The target is a bacterial SDR family NAD(P)-dependent oxidoreductase, possibly one domain of it: MFTSIAGRAVVVTGGSRGIGKGIAAVFACNGARVLITGRSEQDLAATAEELGVSYLAADVASKADCQLVAGCAADRLGGIDVLCANAGIFPDTRLADITEEDIDHVLGTNLKVTILSVQACLPLLARSGRGRVILTSSITGPITGYPGWTHYGASKAGQLGFMLPESPEAVS

The starting binder is a nanobody (VHH): EVQLVESGGGLVQAGGSLRLSCAASGSISSISIMGWYRQAPGKQRVVVASITSDDNTYYSNSVKGRFTISRDNAKNTVYLQMNSLKPEDTAVYYCWLYDPDGDSYWGQGTQVTVSS

The predicted pose of the binder on its target:
């Protein structure tokens, strides 16, 4: 049995390109009302026009910007049924050259943007009665020396396409 | 319940200035966000600026450096100082309040017209 996503209100942080754009495209193609956010208004506007979705240029490392994202979703989408907390950074520094400070910055930032995005959207997700949060990749694996951090990120991204109810076969 | 009353719109020549104000009344949360949206003819309503109760601000890229939002929490009033106005700023400007419970409230709008 499949649950339709048509008419659902979806927010995708970091949605102008890459995995975030792919997530936004899948939801829009299936009839969801989508809001994408990111820091580049030019990239967002181009992606929004291509996909037929709404956009807001915002920095989700800012609590005030996350609150505005939630308010914009309430206005443009009528609420939030799904938050895709996809925004994040990974330093463009070779692994051998990454300092401890770089690692702390990336982990702190990526956790911060996730917490702030979820916190700001939580009242609307709760009001939905069917609210869901999707987390994409995490980079905490590289700090632990976890050899599968790329696999972990890829498996999290792959699971986003399976938000519809499916057979009892586990996907965890 | 929240009511918002805007004032300060009007006609101005390009390069001029206007100051909008919006007074909120009713059951206003101490952690609400207030701001301004605008809607040009035939276009979607879009955010211009917003401010939290602890004075964190947001500005759309089209108004950064020209517009300044401020807030008087004691009066539940938000202000938008609009400088260096351009014909592209012509729109109906709506005061907006977002309650942390997820409710949005809107003013009736005030017309701003910038002539060349």
């Amino acid at each position: 049995m499949f649950t339709s996503i048509a008419g659902r209100a979806v927010v995708v942080t970091g949605g102008s390109r890459g995995i975030g754009k792919g997530i936004a495209a899948v939801f829009a193609c299936n009839g969801a009302r989508v809001l994408i956010t990111g820091r580049s208004e030019q990239d967002l506007a181009a992606t929004a026009e291509e996909l037929g979705v709404s956009y807001l240029a915002a920095d989700v490392a800012s609590k005030a910007d996350c609150q505005l994202v939630a308010g914009c979703a309430a206005d443009r989408l009528g609420g939030i049924d799904v938050l895709c907390a996809n925004a994040g950074i990974f330093p463009d520094t070779r692994l051998a050259d990454i300092t401890e400070e770089d690692i702390d910055h990336v982990l702190g930032t990526n956790l911060k943007v996730t917490i702030l995005s979820v916190q700001a959207c939580l009242p609307l997700l709760a009001r939905s009665g069917r609210g869901r949060v999707i987390l994409t990749s995490s980079i905490t694996g590289p700090i632990t020396g976890y050899p599968g951090w790329t696999h972990y990120g890829a498996s999290k991204a792959g699971q986003l396409g399976f938000m519809l109810p499916e057979s009892p076969e586990a996907v965890s | 319940e929240v009511q918002l009353v805007e004032s300060g719109g009007g006609l101005v020549q390009a390069g001029g200035s206007l100051r909008l104000s919006c007074a909120a009344s009713g059951s206003i949360s101490s952690i609400s966000i207030m701001g301004w949206y605008r809607q040009a003819p035939g276009k979607q309503r879009v955010v211009v600026a917003s401010i939290t109760s602890d004075d964190n601000t947001y500005y759309s890229n089209s108004v950064k450096g020209r517009f300044t939002i401020s807030r008087d929490n004691a009066k539940n009033t938000v202000y938008l100082q609009m400088n260096s106005l351009k014909p592209e700023d012509t729109a109906v400007y709506y005061c907006w309040l977002y309650d942390p419970d997820g409710d949005s409230y809107w003013g009736q709008g005030t017309q701003v017209t910038v002539s060349s």

The site is a mostly helical surface. Nanobody Val47, Tyr58 and Trp96 gather around target Leu68, Tyr98 covers target Ala70 and Gly71, and the CDR3 loop reaches target Arg127.

All structures and changes in binding here are computationally predicted, not measured. Numbering runs sequentially along each chain rather than by an antibody scheme, and residues are the nanobody's unless marked as the target's.

## Candidate 1

Q: Asn56 grazes target Ala64, Tyr98 covers target Ala70 and Gly71, and Ser104 brushes target Gly71 and Ala74. What comes of changing asparagine 56 to serine, tyrosine 98 to phenylalanine and serine 104 to asparagine?

A: The calculation strongly disfavors the set. No reliable binding pose emerges, so contacts cannot explain why.

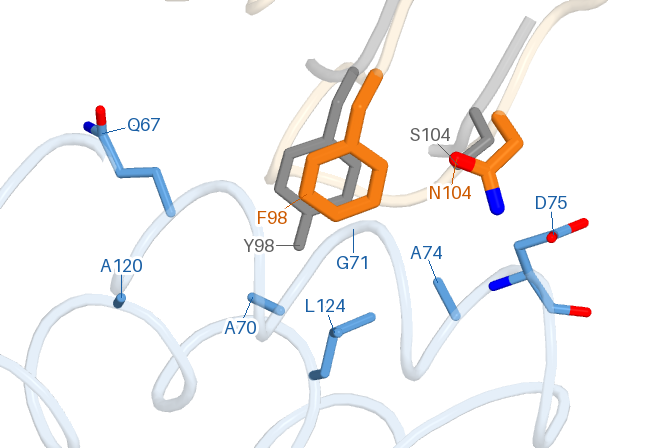
Tyrosine 98 to phenylalanine and serine 104 to asparagine near target Ala70 and Gly71, with old side chains gray, new ones orange and target residues blue. These views use one predicted model apiece and draw its polar contacts as dashes; some don't hold up in repeat predictions, and the text doesn't count them.

## Candidate 2

Q: Ile33 lightly touches target Ala64, Gln67 and Leu68, while Asp55 has no steady partner. How do isoleucine 33 to alanine and aspartate 55 to glycine fare?

A: They are heavily disfavored, and the binder's placement is uncertain. Glycine may loosen the CDR2 loop, but its effect is not isolated.

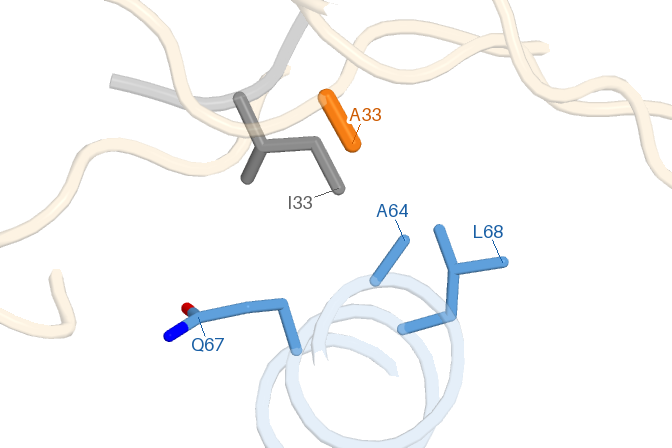
Isoleucine 33 to alanine beside target Ala64, Gln67 and Leu68.

## Candidate 3

Q: Tyr58 hydrogen-bonds to the target's Ala57 backbone and lies against its Ala58, Asp65 and Leu68. What if tyrosine 58 to histidine accompanies isoleucine 33 to alanine?

A: This pair is disfavored, with no dependable pose. Both side chains shrink, which may leave too little packing in this setting.

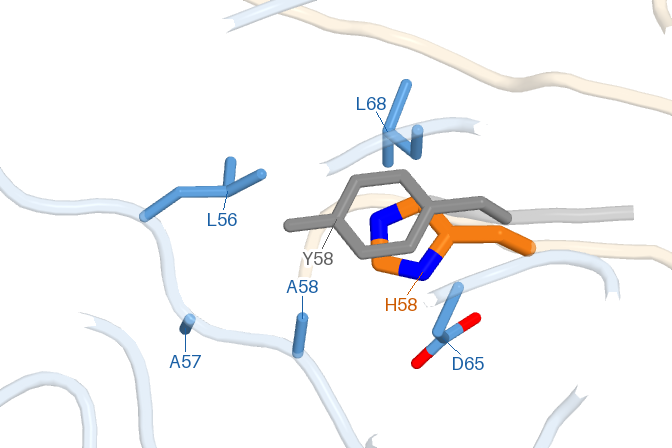
Tyrosine 58 to histidine near target Ala57, Asp65 and Leu68.

## Candidate 4

Q: The Asp101 backbone hydrogen-bonds to target Arg127. What follows from aspartate 101 to phenylalanine, together with tyrosine 98 to phenylalanine and serine 104 to asparagine near target Gly71?

A: The trio is strongly disfavored by the calculation. The modelled complex is too uncertain to reveal a cause.

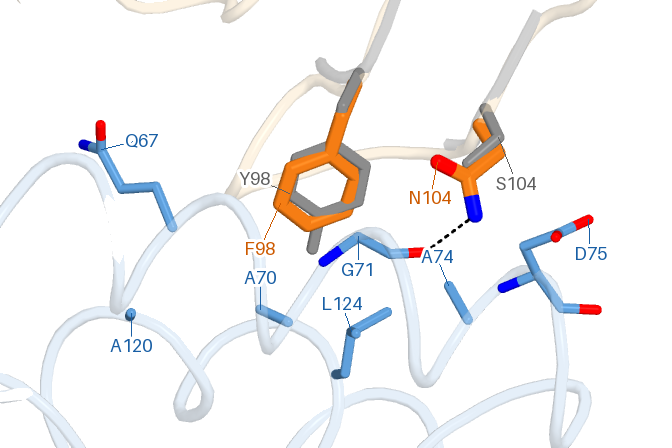
Tyrosine 98 to phenylalanine and serine 104 to asparagine by target Ala70, Gly71 and Ala74.

## Candidate 5

Q: Ile33 skims target Gln67 and Leu68, and the Gly102 backbone bonds to target Arg127. What about isoleucine 33 to leucine with glycine 102 to glutamate?

A: The calculation is about indifferent, so the start remains the running best. Leu33 settles against target Gln67 and Leu68, Glu102 keeps the backbone bond, and Pro100 engages target Pro123 and Arg127. Framework links to target Asp75 and Arg76 disappear, perhaps cancelling those gains.

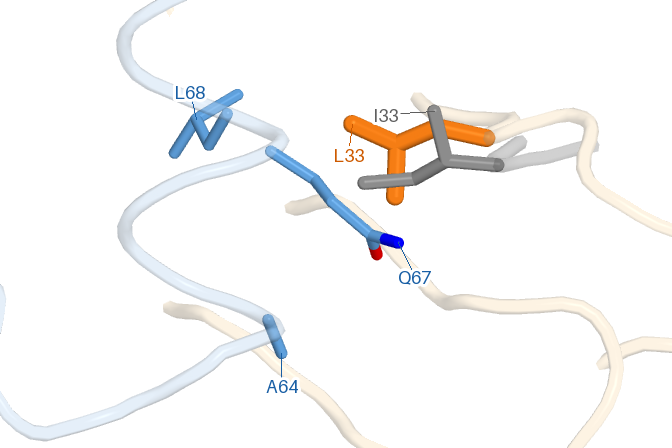
Isoleucine 33 to leucine beside target Ala64, Gln67 and Leu68.

## Candidate 6

Q: Asn56 just reaches target Ala64, as Ser104 does target Gly71 and Ala74. How do asparagine 56 to threonine and serine 104 to aspartate compare?

A: They are disfavored by a wide margin and yield no trustworthy pose. Repulsion between the new carboxylate and target Asp75 is one possibility.

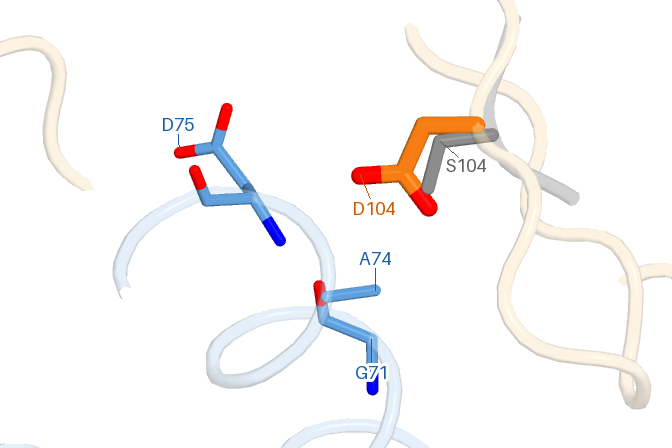
Serine 104 to aspartate, overlaid on the earlier pose, near target Gly71, Ala74 and Asp75.

## Candidate 7

Q: Asp103 forms a salt bridge with target Arg127, and Asn56 grazes target Ala64. What do aspartate 103 to asparagine and asparagine 56 to serine bring?

A: The calculation favors them, and both enter the running best. Asn103 hydrogen-bonds to target Arg127, suggesting that a neutral partner suffices. Ser56 only grazes target Ala64, and Val47 leaves target Leu68, so the contacts do not readily explain the gain.

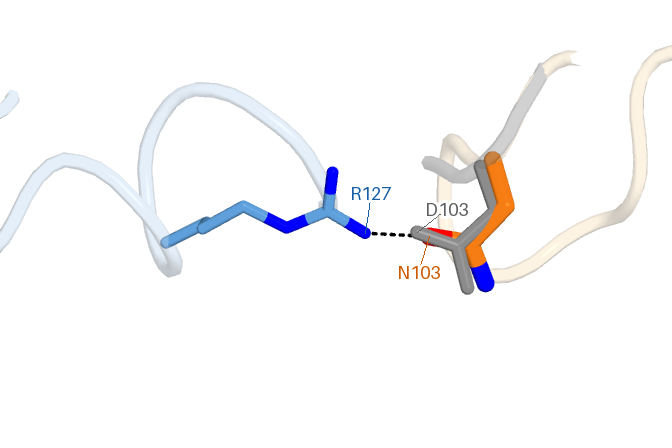
Aspartate 103 to asparagine beside target Arg127.

## Candidate 8

Q: Ser32 has no lasting contact, and Ile33 now rests on target Gln67. What happens with serine 32 to histidine and isoleucine 33 to aspartate?

A: The pair is sharply disfavored, leaving the pose unresolved. A charge beside the target's hydrophobic Leu68 may be costly to bury.

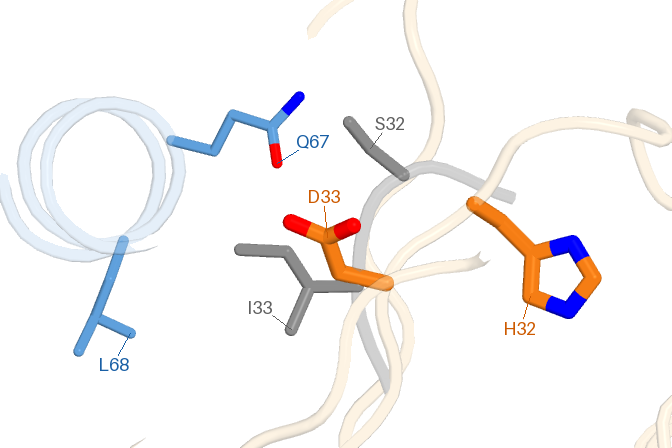
Serine 32 to histidine and isoleucine 33 to aspartate, overlaid on the earlier pose, near target Gln67 and Leu68.

## Candidate 9

Q: Ser50 brushes target Leu68, Thr52 sits on target Ala64, and Ser104 skims target Ala74. What of serine 50 to aspartate, threonine 52 to isoleucine and serine 104 to aspartate?

A: The calculation heavily disfavors them and finds no convincing placement. Acids near nonpolar surface, or extra bulk at 52, could be responsible.

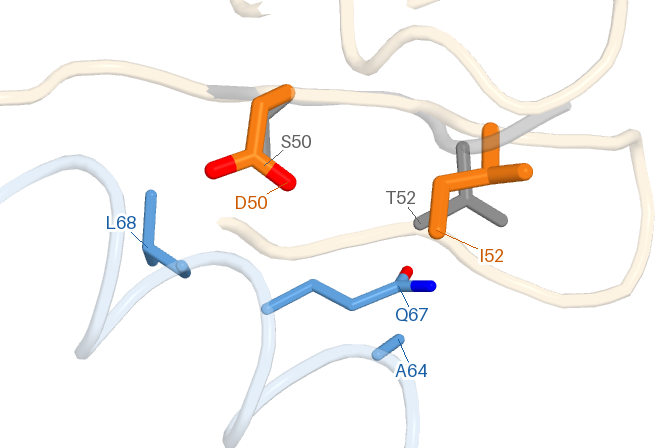
Serine 50 to aspartate and threonine 52 to isoleucine, overlaid on the earlier pose, near target Ala64 and Leu68.

## Candidate 10

Q: Ile33 meets target Gln67, and Thr52 meets target Ala64. How do isoleucine 33 to threonine and threonine 52 to leucine fare?

A: They are strongly disfavored, without a reliable pose. Position 52 may lack room for a larger side chain, though it never changes alone.

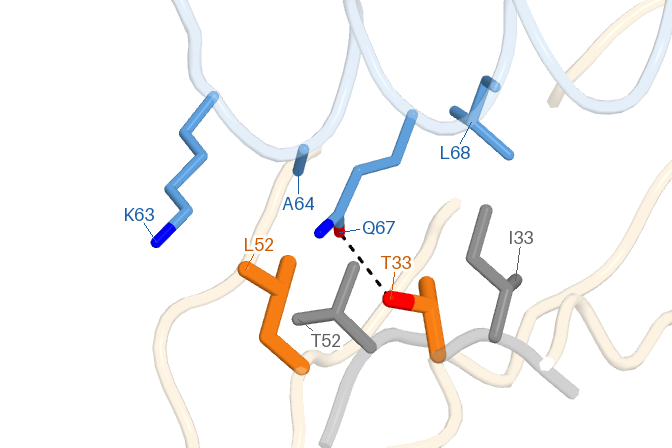
Isoleucine 33 to threonine and threonine 52 to leucine near target Lys63, Ala64 and Gln67.

## Candidate 11

Q: Tyr58 touches target Leu56 and Leu68 and bonds to the target's Ala57 backbone, while Gly102 bonds to target Arg127. What results from tyrosine 58 to phenylalanine and glycine 102 to serine?

A: The calculation disfavors the pair. Phe58 stays on target Leu68 but lacks the hydroxyl for a hydrogen bond. Positions 102 and 103 lose their bonds to target Arg127, and Arg45 its salt bridge to target Asp75. These polar losses probably outweigh new packing elsewhere.

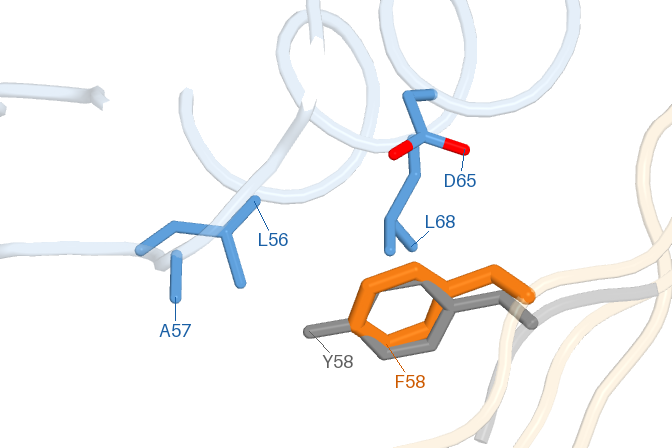
Tyrosine 58 to phenylalanine near target Leu56, Ala57 and Leu68.

## Candidate 12

Q: Ser50 grazes target Leu68, while Thr52 and, faintly, Ser56 touch target Ala64. What about serine 50 to lysine, threonine 52 to serine and serine 56 to aspartate?

A: This set is greatly disfavored, and its placement is unclear. As with aspartate, a charge at 50 may sit poorly beside target Leu68.

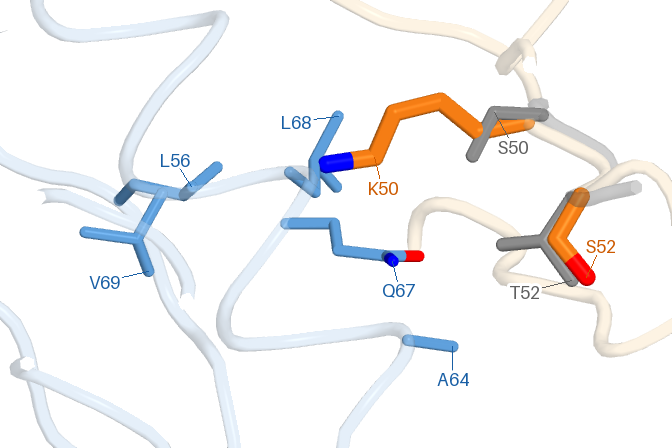
Serine 50 to lysine and threonine 52 to serine, overlaid on the earlier pose, near target Ala64 and Leu68.

## Candidate 13

Q: Trp96 lies on target Leu68 and Gly71, and the Asp101 backbone holds target Arg127. What do tryptophan 96 to threonine and aspartate 101 to glutamine do?

A: They are strongly disfavored, with no credible pose. Removing the broad indole ring plausibly leaves a central gap.

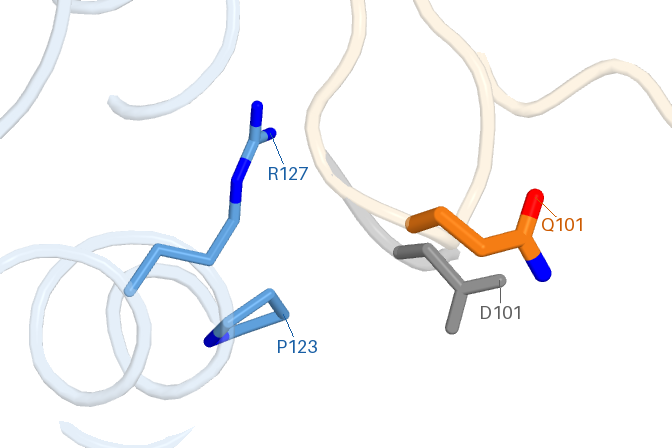
Aspartate 101 to glutamine near target Pro123 and Arg127.

## Candidate 14

Q: Tyr98 still covers target Ala70 and Gly71, and Asp101 bonds to target Arg127. How do tyrosine 98 to phenylalanine and aspartate 101 to phenylalanine fare here?

A: The pair is favored by the calculation and joins the running best. Both positions keep their contacts, and Val47 returns to target Leu68. The nonpolar patch under 98 seems to need no hydroxyl, and a backbone bond at 101 needs no acid. Candidate 4 also has these edits but differs at 56, 103 and 104, so context appears to matter.

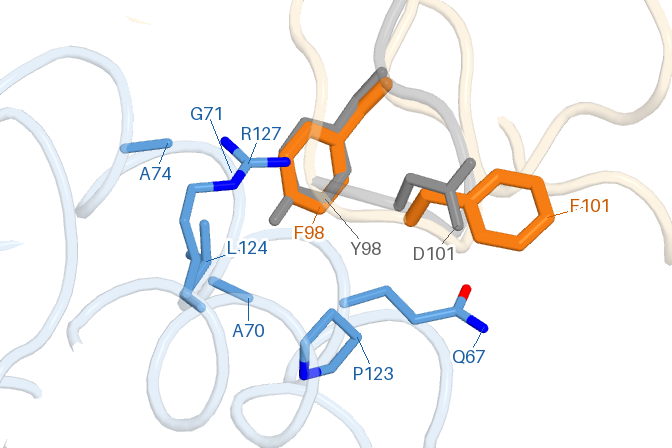
Tyrosine 98 to phenylalanine and aspartate 101 to phenylalanine near target Ala70, Gly71 and Arg127.

## Candidate 15

Q: Ile33 and Tyr58 now touch target Leu68, Tyr58 bonds to target Ala57, and Ser104 skims target Ala74. What follows from isoleucine 33 to alanine, tyrosine 58 to histidine and serine 104 to asparagine?

A: The calculation strongly favors the trio, which is carried forward. Ala33 rests on target Gln67. His58 hydrogen-bonds to target Asp65 while covering target Leu68, and Asn104 bonds to the target's Gly71 backbone. Tyr37 and Ser50 close onto target Leu68 and Thr52 reaches target Lys63, although contacts of Gln44 and Arg45 lapse and Trp96 leaves target Gly71.

Smaller residues at 33 and 58 may let the surfaces fit more closely. Each of these edits also appears in a disfavored candidate, so the benefit probably depends on their combination or on the edits already kept.

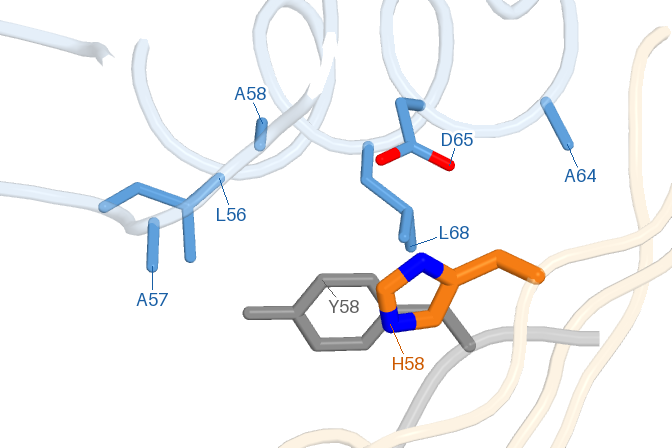
Tyrosine 58 to histidine near target Ala64, Asp65 and Leu68.

## Candidate 16

Q: Phe98 covers target Ala70 and Gly71, and Gly102 bonds to target Arg127. What about phenylalanine 98 to tryptophan with glycine 102 to serine?

A: These edits are disfavored and dropped. Trp98 adds a hydrogen bond to target Gln67 and reaches target Ala74 and Leu124. Ser102 keeps the backbone bond and also meets that leucine. However, Ala33 and Asn104 lose packing, so the larger ring may disturb its neighbors' fit.

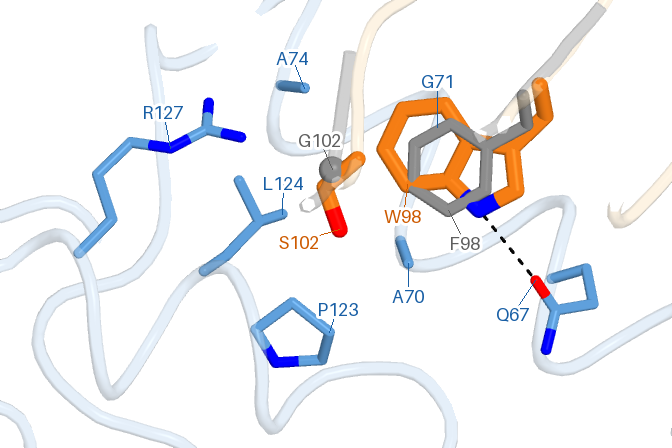
Phenylalanine 98 to tryptophan and glycine 102 to serine near target Gln67, Leu124 and Arg127.

## What the target wants

The overall best is candidate 15, which includes the edits of candidates 7 and 14 and is strongly favored over the start: EVQLVESGGGLVQAGGSLRLSCAASGSISSISAMGWYRQAPGKQRVVVASITSDDSTHYSNSVKGRFTISRDNAKNTVYLQMNSLKPEDTAVYYCWLFDPFGNNYWGQGTQVTVSS

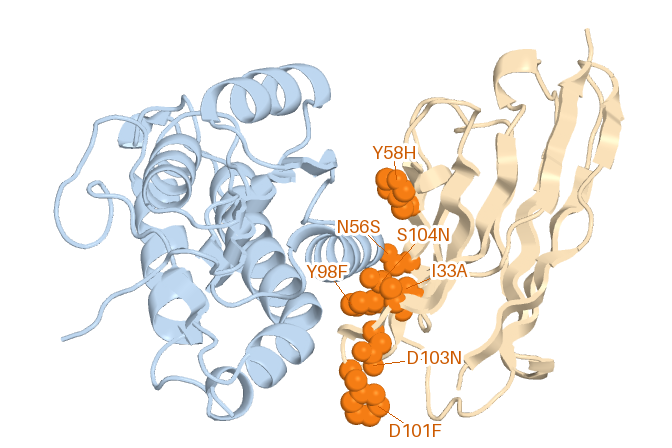
The whole final complex, with the target pale blue, the binder pale orange and side chains that differ from the start as orange spheres.

In this confidently modelled interface, the predictions favor surrounding target Leu68 with Tyr37, Val47, Ser50, His58 and Trp96, and laying Phe98 over the target's small Ala70 and Gly71. Compact residues suit 33, 52 and 56, along target Lys63 to Gln67.

Polar partners complete the fit: Asp54 for target Lys63, His58 for target Asp65, and Ser56 and Asn104 for the target's backbone. Target Arg127 forms hydrogen bonds with neutral Asn103 and the backbones of Phe101 and Gly102.

The predictions disfavor candidates with charges at 33, 50, 56 or 104, larger residues at 52, threonine at 96, tryptophan at 98 or serine at 102. Because every edit comes with others, these preferences apply to combinations, and an edit disfavored in one setting can be worth trying in another.